# Design review: an antibody Fv against ribonuclease P protein component 4

The target is ribonuclease P protein component 4 from the Asgard group.

Target sequence: MPNNERSPQRTRKRKNRKHRFQVLSQEDYEAQIVSLLKKADEIISKDMDKAQQFAKQARKIQMKTRIKFPPEWKKRFCKHCRTFLYPGINCRVRLSSTNRVIAIKCNHCNKYTRIPYYRSKEAKNELQY

Starting Fv, numbered sequentially along each chain: VH: QVQLQESGPGLVKPSETLSLTCTVSGFSVGKSYWHWVRQAPGKGLEWLGVINEKGRTSYNTPFTSRLTISVDTSKNQFSLKLSSVTAADTAVYYCARFSVANPNHWGQGTLVTVSS VL: EIVLTQSPDFQSVTPKEKVTITCRASQSVGYMLHWYQQKPDQSPKLLIKHADELASGIPSRFSGSGSGTDFTLTINSLEAEDAATYYCQQVYGSPVTFGQGTKLEIK

Predicted complex (target, then binder):
Amino acid sequence: MPNNERSPQRTRKRKNRKHRFQVLSQEDYEAQIVSLLKKADEIISKDMDKAQQFAKQARKIQMKTRIKFPPEWKKRFCKHCRTFLYPGINCRVRLSSTNRVIAIKCNHCNKYTRIPYYRSKEAKNELQY
Amino acid sequence: QVQLQESGPGLVKPSETLSLTCTVSGFSVGKSYWHWVRQAPGKGLEWLGVINEKGRTSYNTPFTSRLTISVDTSKNQFSLKLSSVTAADTAVYYCARFSVANPNHWGQGTLVTVSS
Amino acid sequence: EIVLTQSPDFQSVTPKEKVTITCRASQSVGYMLHWYQQKPDQSPKLLIKHADELASGIPSRFSGSGSGTDFTLTINSLEAEDAATYYCQQVYGSPVTFGQGTKLEIK
Repeated sequence: MPNNERSPQRTRKRKNRKHRFQVLSQEDYEAQIVSLLKKADEIISKDMDKAQQFAKQARKIQMKTRIKFPPEWKKRFCKHCRTFLYPGINCRVRLSSTNRVIAIKCNHCNKYTRIPYYRSKEAKNELQY
Repeated sequence: QVQLQESGPGLVKPSETLSLTCTVSGFSVGKSYWHWVRQAPGKGLEWLGVINEKGRTSYNTPFTSRLTISVDTSKNQFSLKLSSVTAADTAVYYCARFSVANPNHWGQGTLVTVSS
Repeated sequence: EIVLTQSPDFQSVTPKEKVTITCRASQSVGYMLHWYQQKPDQSPKLLIKHADELASGIPSRFSGSGSGTDFTLTINSLEAEDAATYYCQQVYGSPVTFGQGTKLEIK
């Protein structure tokens, strides 16, 4: 008995929300991301454009693979314009004791990102940025 | 250290199924991505497919209807089956691991001839 | 499918000269491109990973450069043992693809 009585649904294969199959492991992609970010960090004082290219590629890999950046690298991107940040070169970092935050100004888009911190030395020893 | 070794018949008749096994030593087959690549005599490298640590596969487009890659964790092996072979499937077959975080590994290759 | 096109297909080269092999991708692969050396009756051997990172145990006369769509393998001072076929490989997307190969001979 034929089982193809119904007209095939046009969307059964194309509407699938299959993400592209990854040909390398998550560990391999994470290593590539970290390698690219280290290259960006090392060259940014000499070649800003190349540093941003390295960082942009790391973000492309992250978006493709859904790998989360390590926390220490996540703060190195402006959350507004996504520029890779190096304090003293393309962003400014200051402490705001009044508001208990670390303020990071991106020199590319001129917007601030604020990260909370503790004020006392004893509190700083227990909780560090 | 990690080693990959292909095994299987070197001669397969047309229309039959080519079947190869890659034995992995020094690493768990269930914890990486494993690839098959072939090379026809005098020709370039052709990727066939991959199996991931969850048993999911992706095959190169010309092979999607004929190729099966599978894993046997109890023997620490992964395998290739290519059905309905013709003379065009004569090649050296390699199993491989394309890791950038870890050493890149290839088997030594095994020639499979498709002939009457 | 990402097509990799190597140039040249074949080159006959005098020892100690500099050799340059190019690989062009049909779409960006970022830095996810590798270079292999293959001698007759041998498995491919990794030379360069990540477009520009020398693989362990590979002589420093080999180097790689490029990103995105245009990549170069350089052999700074060719040795006799460098006679082989060279392949680029992208691992950015499925399917994994290789260039058609570049055969180097010593003349």

All structures and binding effects described here are computed predictions, not measurements.

## The VL loops and VH CDR2

Candidate 1 makes VH Phe98Tyr and VL Val96Tyr in the starting Fv, and predicted binding goes down sharply. In the parent, VL Val96 rests against target Val23, while VH Phe98 only grazes target Leu24 and Asp28. The variant cannot be placed reliably on the target, so crowding by the larger side chains is only a guess. The starting Fv remains the parent.

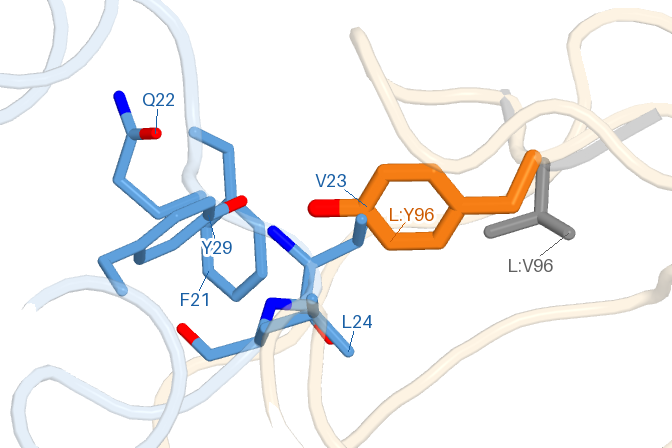
VL Val96Tyr laid onto the parent's pose, with the old side chain gray, the new one orange, and target residues including Val23, Leu24 and Tyr29 blue. The close-ups each come from a single predicted structure, whose polar contacts are dashed; the text follows the consensus of the predictions, so the two can differ.

With VL Tyr31Arg and VL Met32Ala, candidate 2 is expected to bind less avidly. The arginine keeps the tyrosine's contacts with target Leu36 and Gln57, but loses Phe54 and brings a positive charge near target Lys39. The alanine gives up the methionine's hold on target Tyr29, Gln32 and Ile61. Repulsion and lost packing may both contribute.

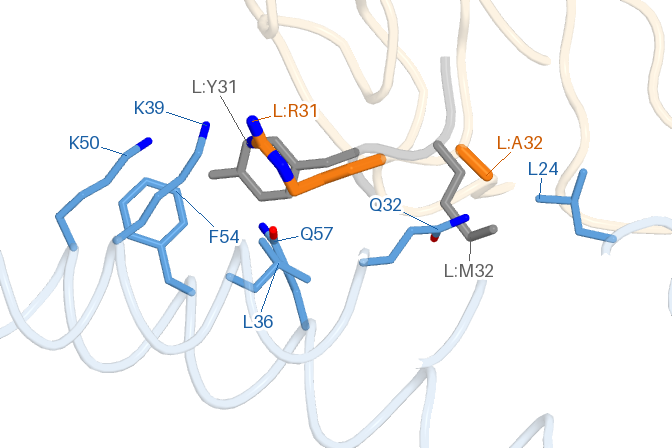
VL Tyr31Arg and Met32Ala with target Gln32, Leu36, Lys39, Phe54 and Gln57.

Candidate 3, carrying VH Asn52Glu and VL Gly93Lys, is predicted to associate less readily than the parent. The glutamate lies against target Phe21, as the asparagine does. VL Gly93 brushes target Arg20 and Val23, whereas the lysine finds no lasting partner, perhaps because a positive side chain is unwelcome beside that arginine.

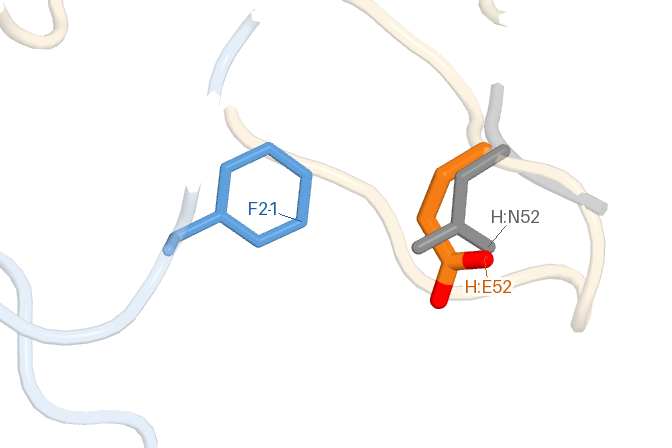
VH Asn52Glu beside target Phe21.

## The CDR3 loops at target Arg20 and Asp28

Candidate 4 tries VH Val100Thr and VL Gly93Asp; modelled binding rises. The aspartate forms a salt bridge with target Arg20, where glycine has no side chain to offer. The threonine keeps the backbone hydrogen bond to target Asp28 and trades valine's packing against Asp28 and Gln32 for a hydrogen bond to the Asp28 backbone. VL Glu53 also gains contact with target Lys39. Either swap could explain the gain, and both pass into the new parent.

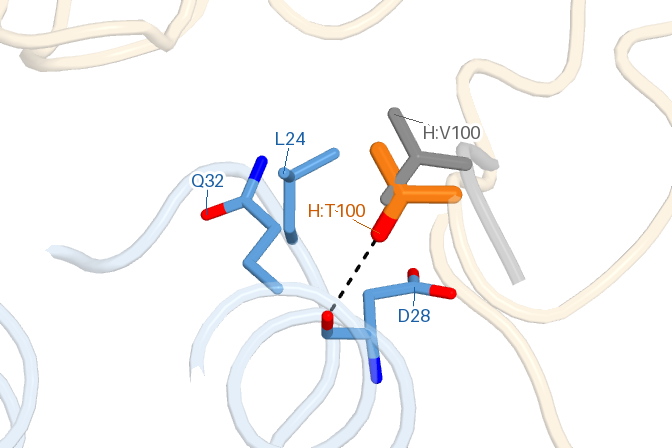
VH Val100Thr with target Leu24, Asp28 and Gln32.

## VL CDR1 and the target helices

The prediction for candidate 5, VH Phe98Tyr with VL Tyr31Trp, is that binding is far down. Of the tyrosine's target partners, Leu36, Phe54 and Gln57, the tryptophan keeps only Gln57, suggesting that the larger ring fits poorly. VH residue 98 stays marginal to the interface, while VH His35 loses its packing against target Val23. Both candidates with VH Phe98Tyr fare badly, though neither isolates it.

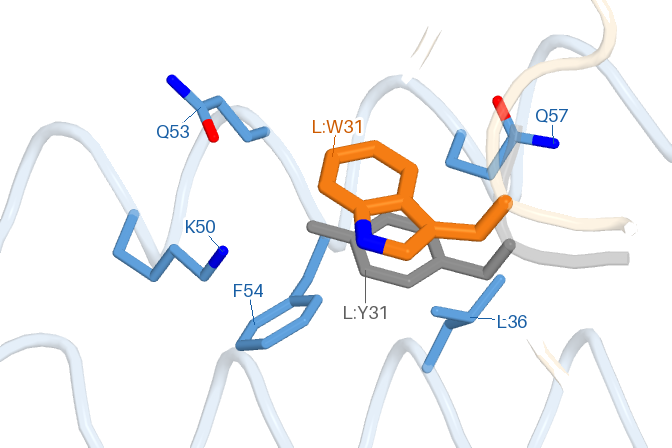
VL Tyr31Trp with target Leu36, Phe54 and Gln57.

What VH Asn52Tyr and VL Tyr31Ile do in candidate 6 is weaken predicted binding. The isoleucine meets target Gln32, Leu36 and Lys39, leaving Phe54 and Gln57 behind. The new VH tyrosine only skims target His19 and Gln22, and neither it nor VH Val50 holds target Phe21. Placing one aromatic ring near another does not ensure that they stack.

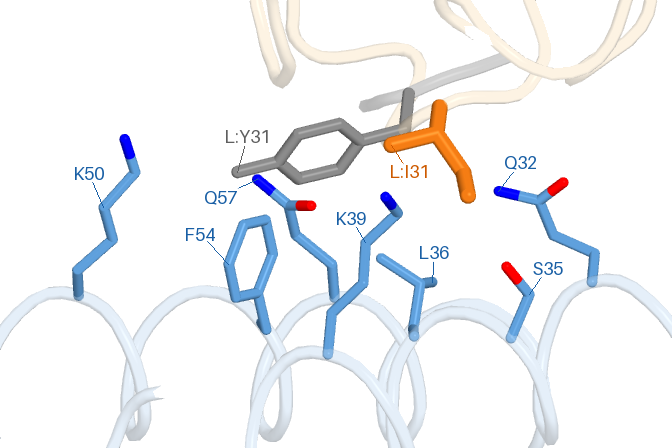
VL Tyr31Ile with target Gln32, Leu36, Lys39 and Phe54.

If you make VH Ser58Glu and VL Tyr31Arg, as in candidate 7, computed binding goes down. The glutamate preserves the serine's contact with target Phe21. The arginine touches target Leu36 and Phe54 but again sits near Lys39, which loses its salt bridge to VL Glu53. Charge repulsion is a plausible cause in both candidates with this arginine.

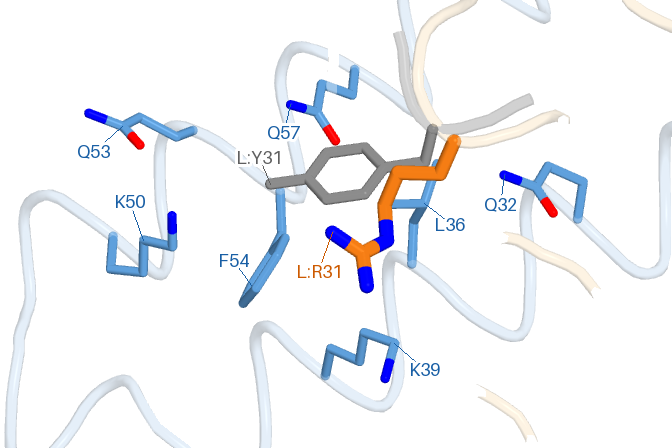
VL Tyr31Arg with target Leu36, Lys39 and Phe54.

## The centre, from target Val23 to Gln32

With VH Thr100Asn, VL His50Tyr and VL Val91Trp, candidate 8 is expected to bind far less avidly. The asparagine keeps its backbone hydrogen bond to target Asp28 but lacks the threonine's bond to that residue's backbone. The tyrosine meets target Gln32 as the histidine does, and the tryptophan extends valine's contact with target Leu24 to Tyr29 and Gln32. These contacts do not explain so large a loss.

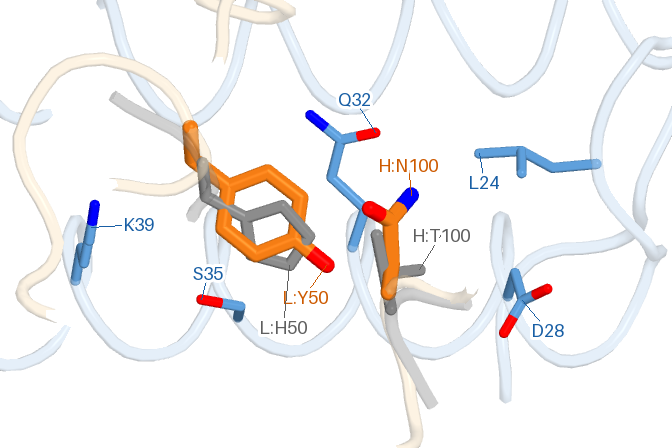
VH Thr100Asn and VL His50Tyr with target Asp28, Gln32 and Ser35.

Candidate 9, carrying VL Tyr31Ser and VL Val96Tyr, is predicted to associate much less readily than the parent. The serine touches only target Lys39, giving up Leu36, Phe54 and Gln57. VL Tyr96 keeps target Val23, adds Leu24 and hydrogen-bonds to Tyr29, but the Fv shifts and VH His35 loses both its packing and its hydrogen bond with target Val23. Together with candidate 1, this suggests that tyrosine is too bulky at VL 96.

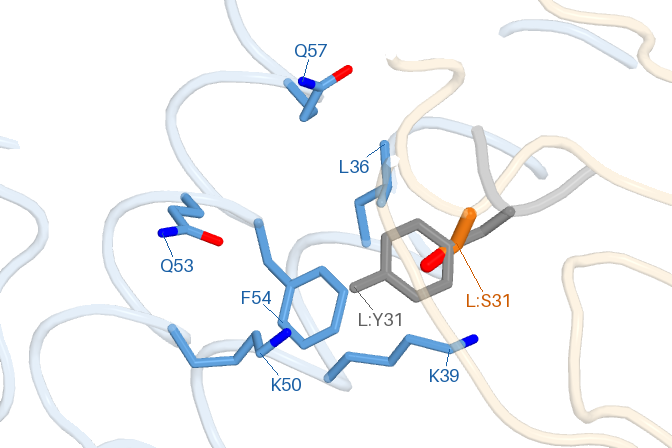
VL Tyr31Ser with target Leu36, Lys39, Phe54 and Gln57.

## The target's Arg20 to Ser25 loop and Lys64

Candidate 10 tries VH Asn52Leu and VL Asp93Gln; modelled binding drops. The neutral glutamine loses the salt bridge to target Arg20 and merely brushes Val23. The leucine loses the asparagine's contact with target Phe21, and VH Val50 and Ser58 come away from that ring too. Either loss could loosen the hold on this loop.

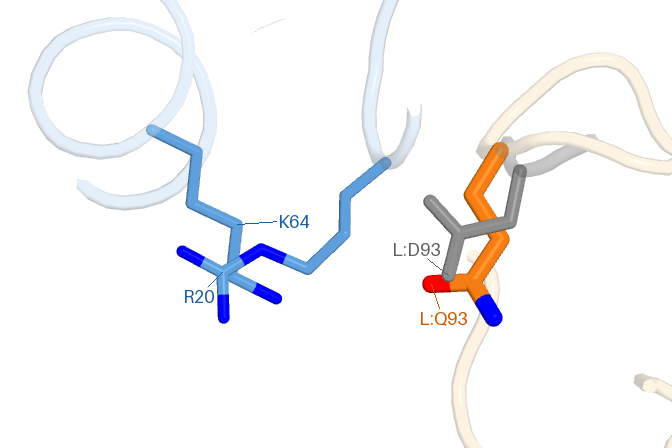
VL Asp93Gln with target Arg20 and Lys64.

For candidate 11, which combines VH Tyr33Phe, VH Ser99Leu and VL Gly30Arg, the computed call is that binding is steeply down. In the parent, VH Tyr33 lies along target Val23, Leu24 and Ser25, VH Ser99 hydrogen-bonds to target Asp28, and VL Gly30 grazes target Gln57. A leucine side chain cannot make that hydrogen bond, but without a trustworthy structure for the variant, the cause stays open.

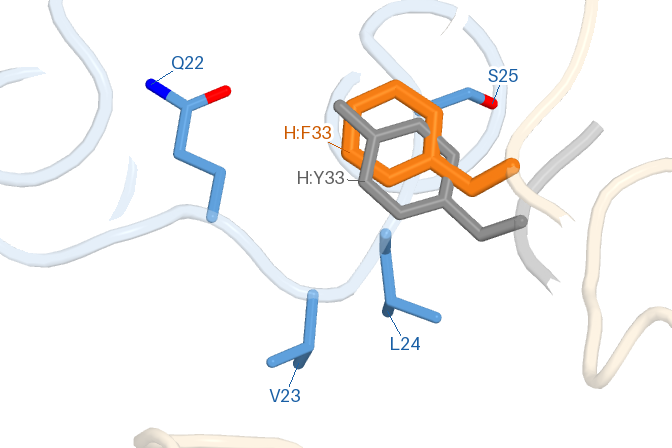
VH Tyr33Phe with target Val23, Leu24 and Ser25.

The predicted effect of VL Tyr92Leu and VL Asp93Asn in candidate 12 is to weaken binding. The leucine loses the tyrosine's packing and backbone hydrogen bond with target Lys64. The asparagine, similar in shape to aspartate but uncharged, lets go of target Arg20. This fits a preference for negative charge at VL 93, although the neighbouring swap may share the blame.

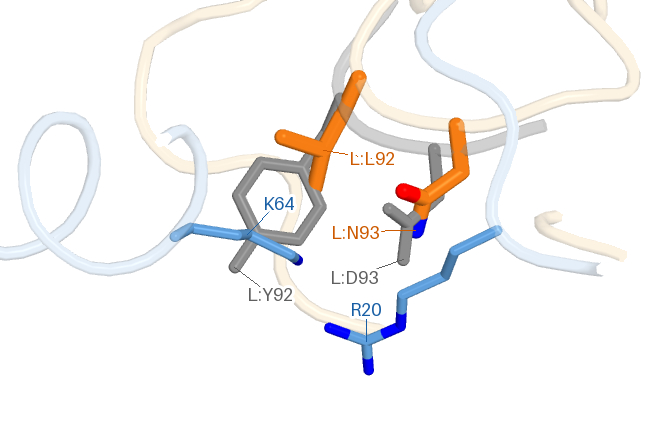
VL Tyr92Leu and Asp93Asn with target Arg20 and Lys64.

## Around target Leu24, Tyr29 and Gln32

If you make VH Tyr33Leu and VL Met32Leu, as in candidate 13, predicted binding stays about where it is. VH Leu33 covers target Val23, Leu24 and Ser25 just as the tyrosine does, so a ring may be unnecessary there. VL Leu32 keeps target Gln32 and loses Tyr29. Neither swap is carried forward.

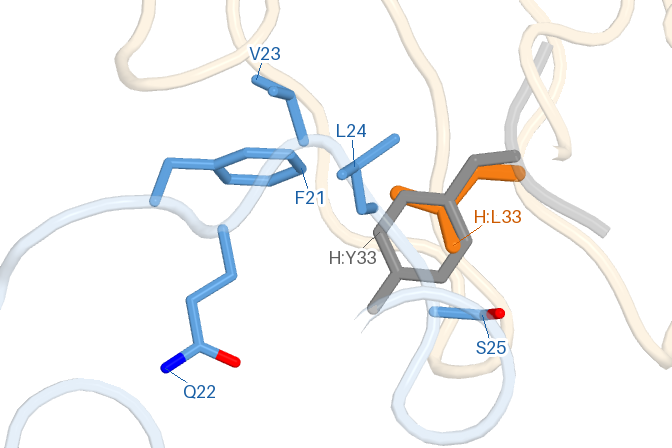
VH Tyr33Leu with target Val23, Leu24 and Ser25.

With VH Glu53Thr, VL Met32Val and VL Val91Thr, candidate 14 is expected to bind more avidly. VL Thr91, about the size of valine, keeps target Leu24 and gains a hydrogen bond from its own backbone to target Tyr29. VL Val32 keeps target Gln32 but not Tyr29, and VH residue 53 has no stable target contact before or after. Elsewhere, VH Asn102 gains a hydrogen bond to target Glu27. The new bonds may account for the gain, but no single swap can be credited. All three enter the new parent.

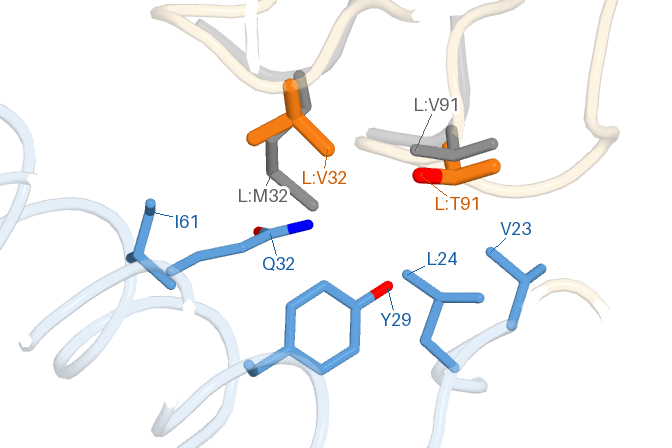
VL Val91Thr and Met32Val with target Leu24, Tyr29 and Gln32.

## The helical face from target Leu36 to Lys64

Candidate 15, carrying VL Tyr31Phe and VL Val96Ile, is predicted to associate less readily than this parent. The phenylalanine retains target Leu36, Phe54 and Gln57, and the isoleucine retains Val23, so the direct contacts explain little. VH His35 does lose its packing against target Val23, which again hints that extra bulk at VL 96 disturbs its surroundings.

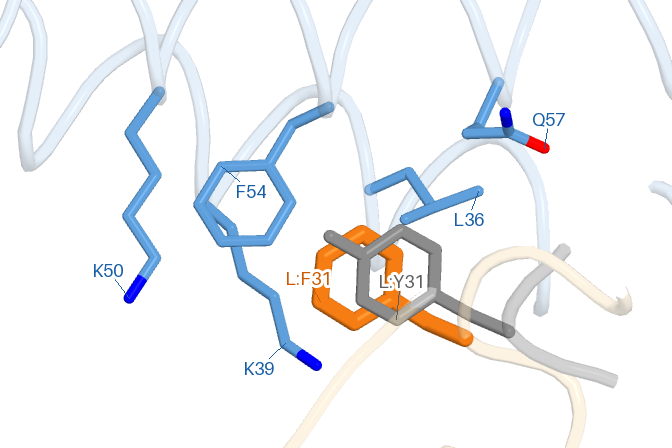
VL Tyr31Phe with target Leu36, Phe54 and Gln57.

Candidate 16 tries VH Ser58Glu and VL Tyr31Gln; modelled binding rises. The glutamine gives up target Phe54 and Gln57, keeps Leu36 and hydrogen-bonds to Lys39, while the glutamate stays against target Phe21. VH Trp47, VL Val32 and VL His50 pick up target Val23, Ile61 and Ala31, respectively. Candidate 7 has the same VH swap, which suggests that a neutral hydrogen-bond acceptor suits target Lys39 better than arginine does, though the two parents differ. Both swaps are kept.

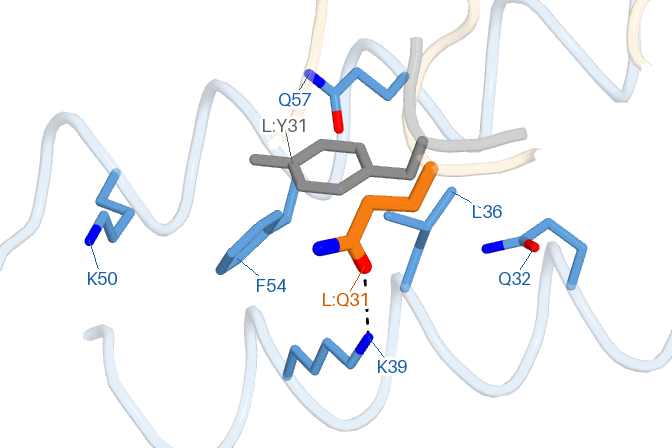
VL Tyr31Gln with target Leu36, Lys39, Phe54 and Gln57.

The prediction for candidate 17, VL Gly30Asp with VL Tyr92Asp, is that binding is far down. VL Asp30 firms up glycine's faint contact with target Gln57 and forms a salt bridge with Lys60. VL Asp92 pairs with target Lys64 but loses the tyrosine's packing against Ile61 and Lys64. The salt bridges may not repay the lost ring and the cost of stripping water from two carboxylates. The parent is unchanged.

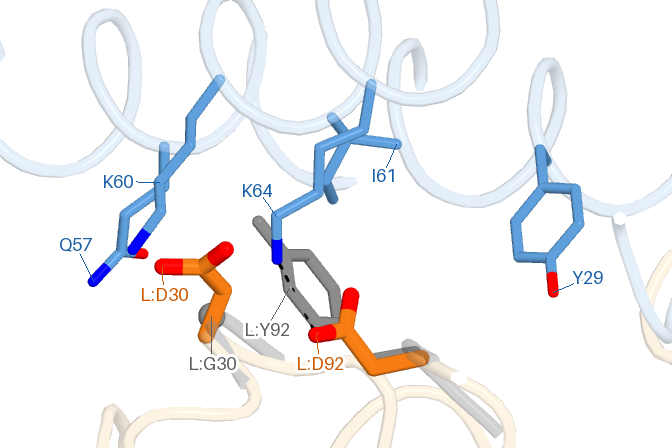
VL Tyr92Asp and Gly30Asp with target Gln57, Lys60, Ile61 and Lys64.

## The whole interface

Candidate 16 is the best design overall, with a confidently modelled interface and predicted binding far better than that of the starting Fv. It carries VH Glu53Thr, Ser58Glu and Val100Thr, together with VL Tyr31Gln, Met32Val, Val91Thr and Gly93Asp.

Final Fv: VH: QVQLQESGPGLVKPSETLSLTCTVSGFSVGKSYWHWVRQAPGKGLEWLGVINTKGRTEYNTPFTSRLTISVDTSKNQFSLKLSSVTAADTAVYYCARFSTANPNHWGQGTLVTVSS VL: EIVLTQSPDFQSVTPKEKVTITCRASQSVGQVLHWYQQKPDQSPKLLIKHADELASGIPSRFSGSGSGTDFTLTINSLEAEDAATYYCQQTYDSPVTFGQGTKLEIK

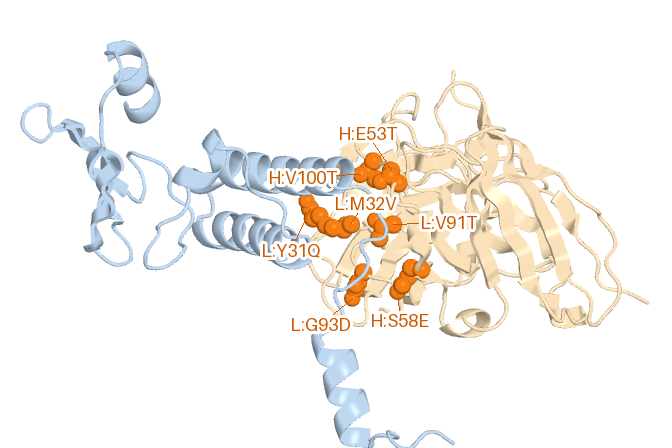
The final complex, with the target pale blue, the binder pale orange and the side chains that differ from the start as orange spheres.

Because every candidate combines swaps, preferences at single positions are inferences. Along the target loop, the predictions favor close packing: VH Val50, Asn52, Arg56 and Glu58 around target Phe21, and VH Tyr33, His35 and Trp47 with a compact VL Val96 around target Val23. Leucine appears tolerable at VH 33. An acidic side chain at VL 93 is favored opposite target Arg20.

At the centre, they favor small residues that allow hydrogen bonding: the VH Ser99 side chain and the VH Thr100 and Ala101 backbones to target Asp28, VH Asn102 to target Glu27, and the VL Thr91 backbone to target Tyr29. Farther along the helices, they favor VL Val32 and His50 against target Gln32, neutral VL Gln31 and acidic VL Asp52 at target Lys39, and aromatic VL Tyr92 over target Ile61 and Lys64.

The predictions argue against positive charge at VL 31 or 93, added bulk at VL 91, VL 96 or VH 98, replacing VH Asn52, and trading the VL Tyr92 ring for a salt bridge.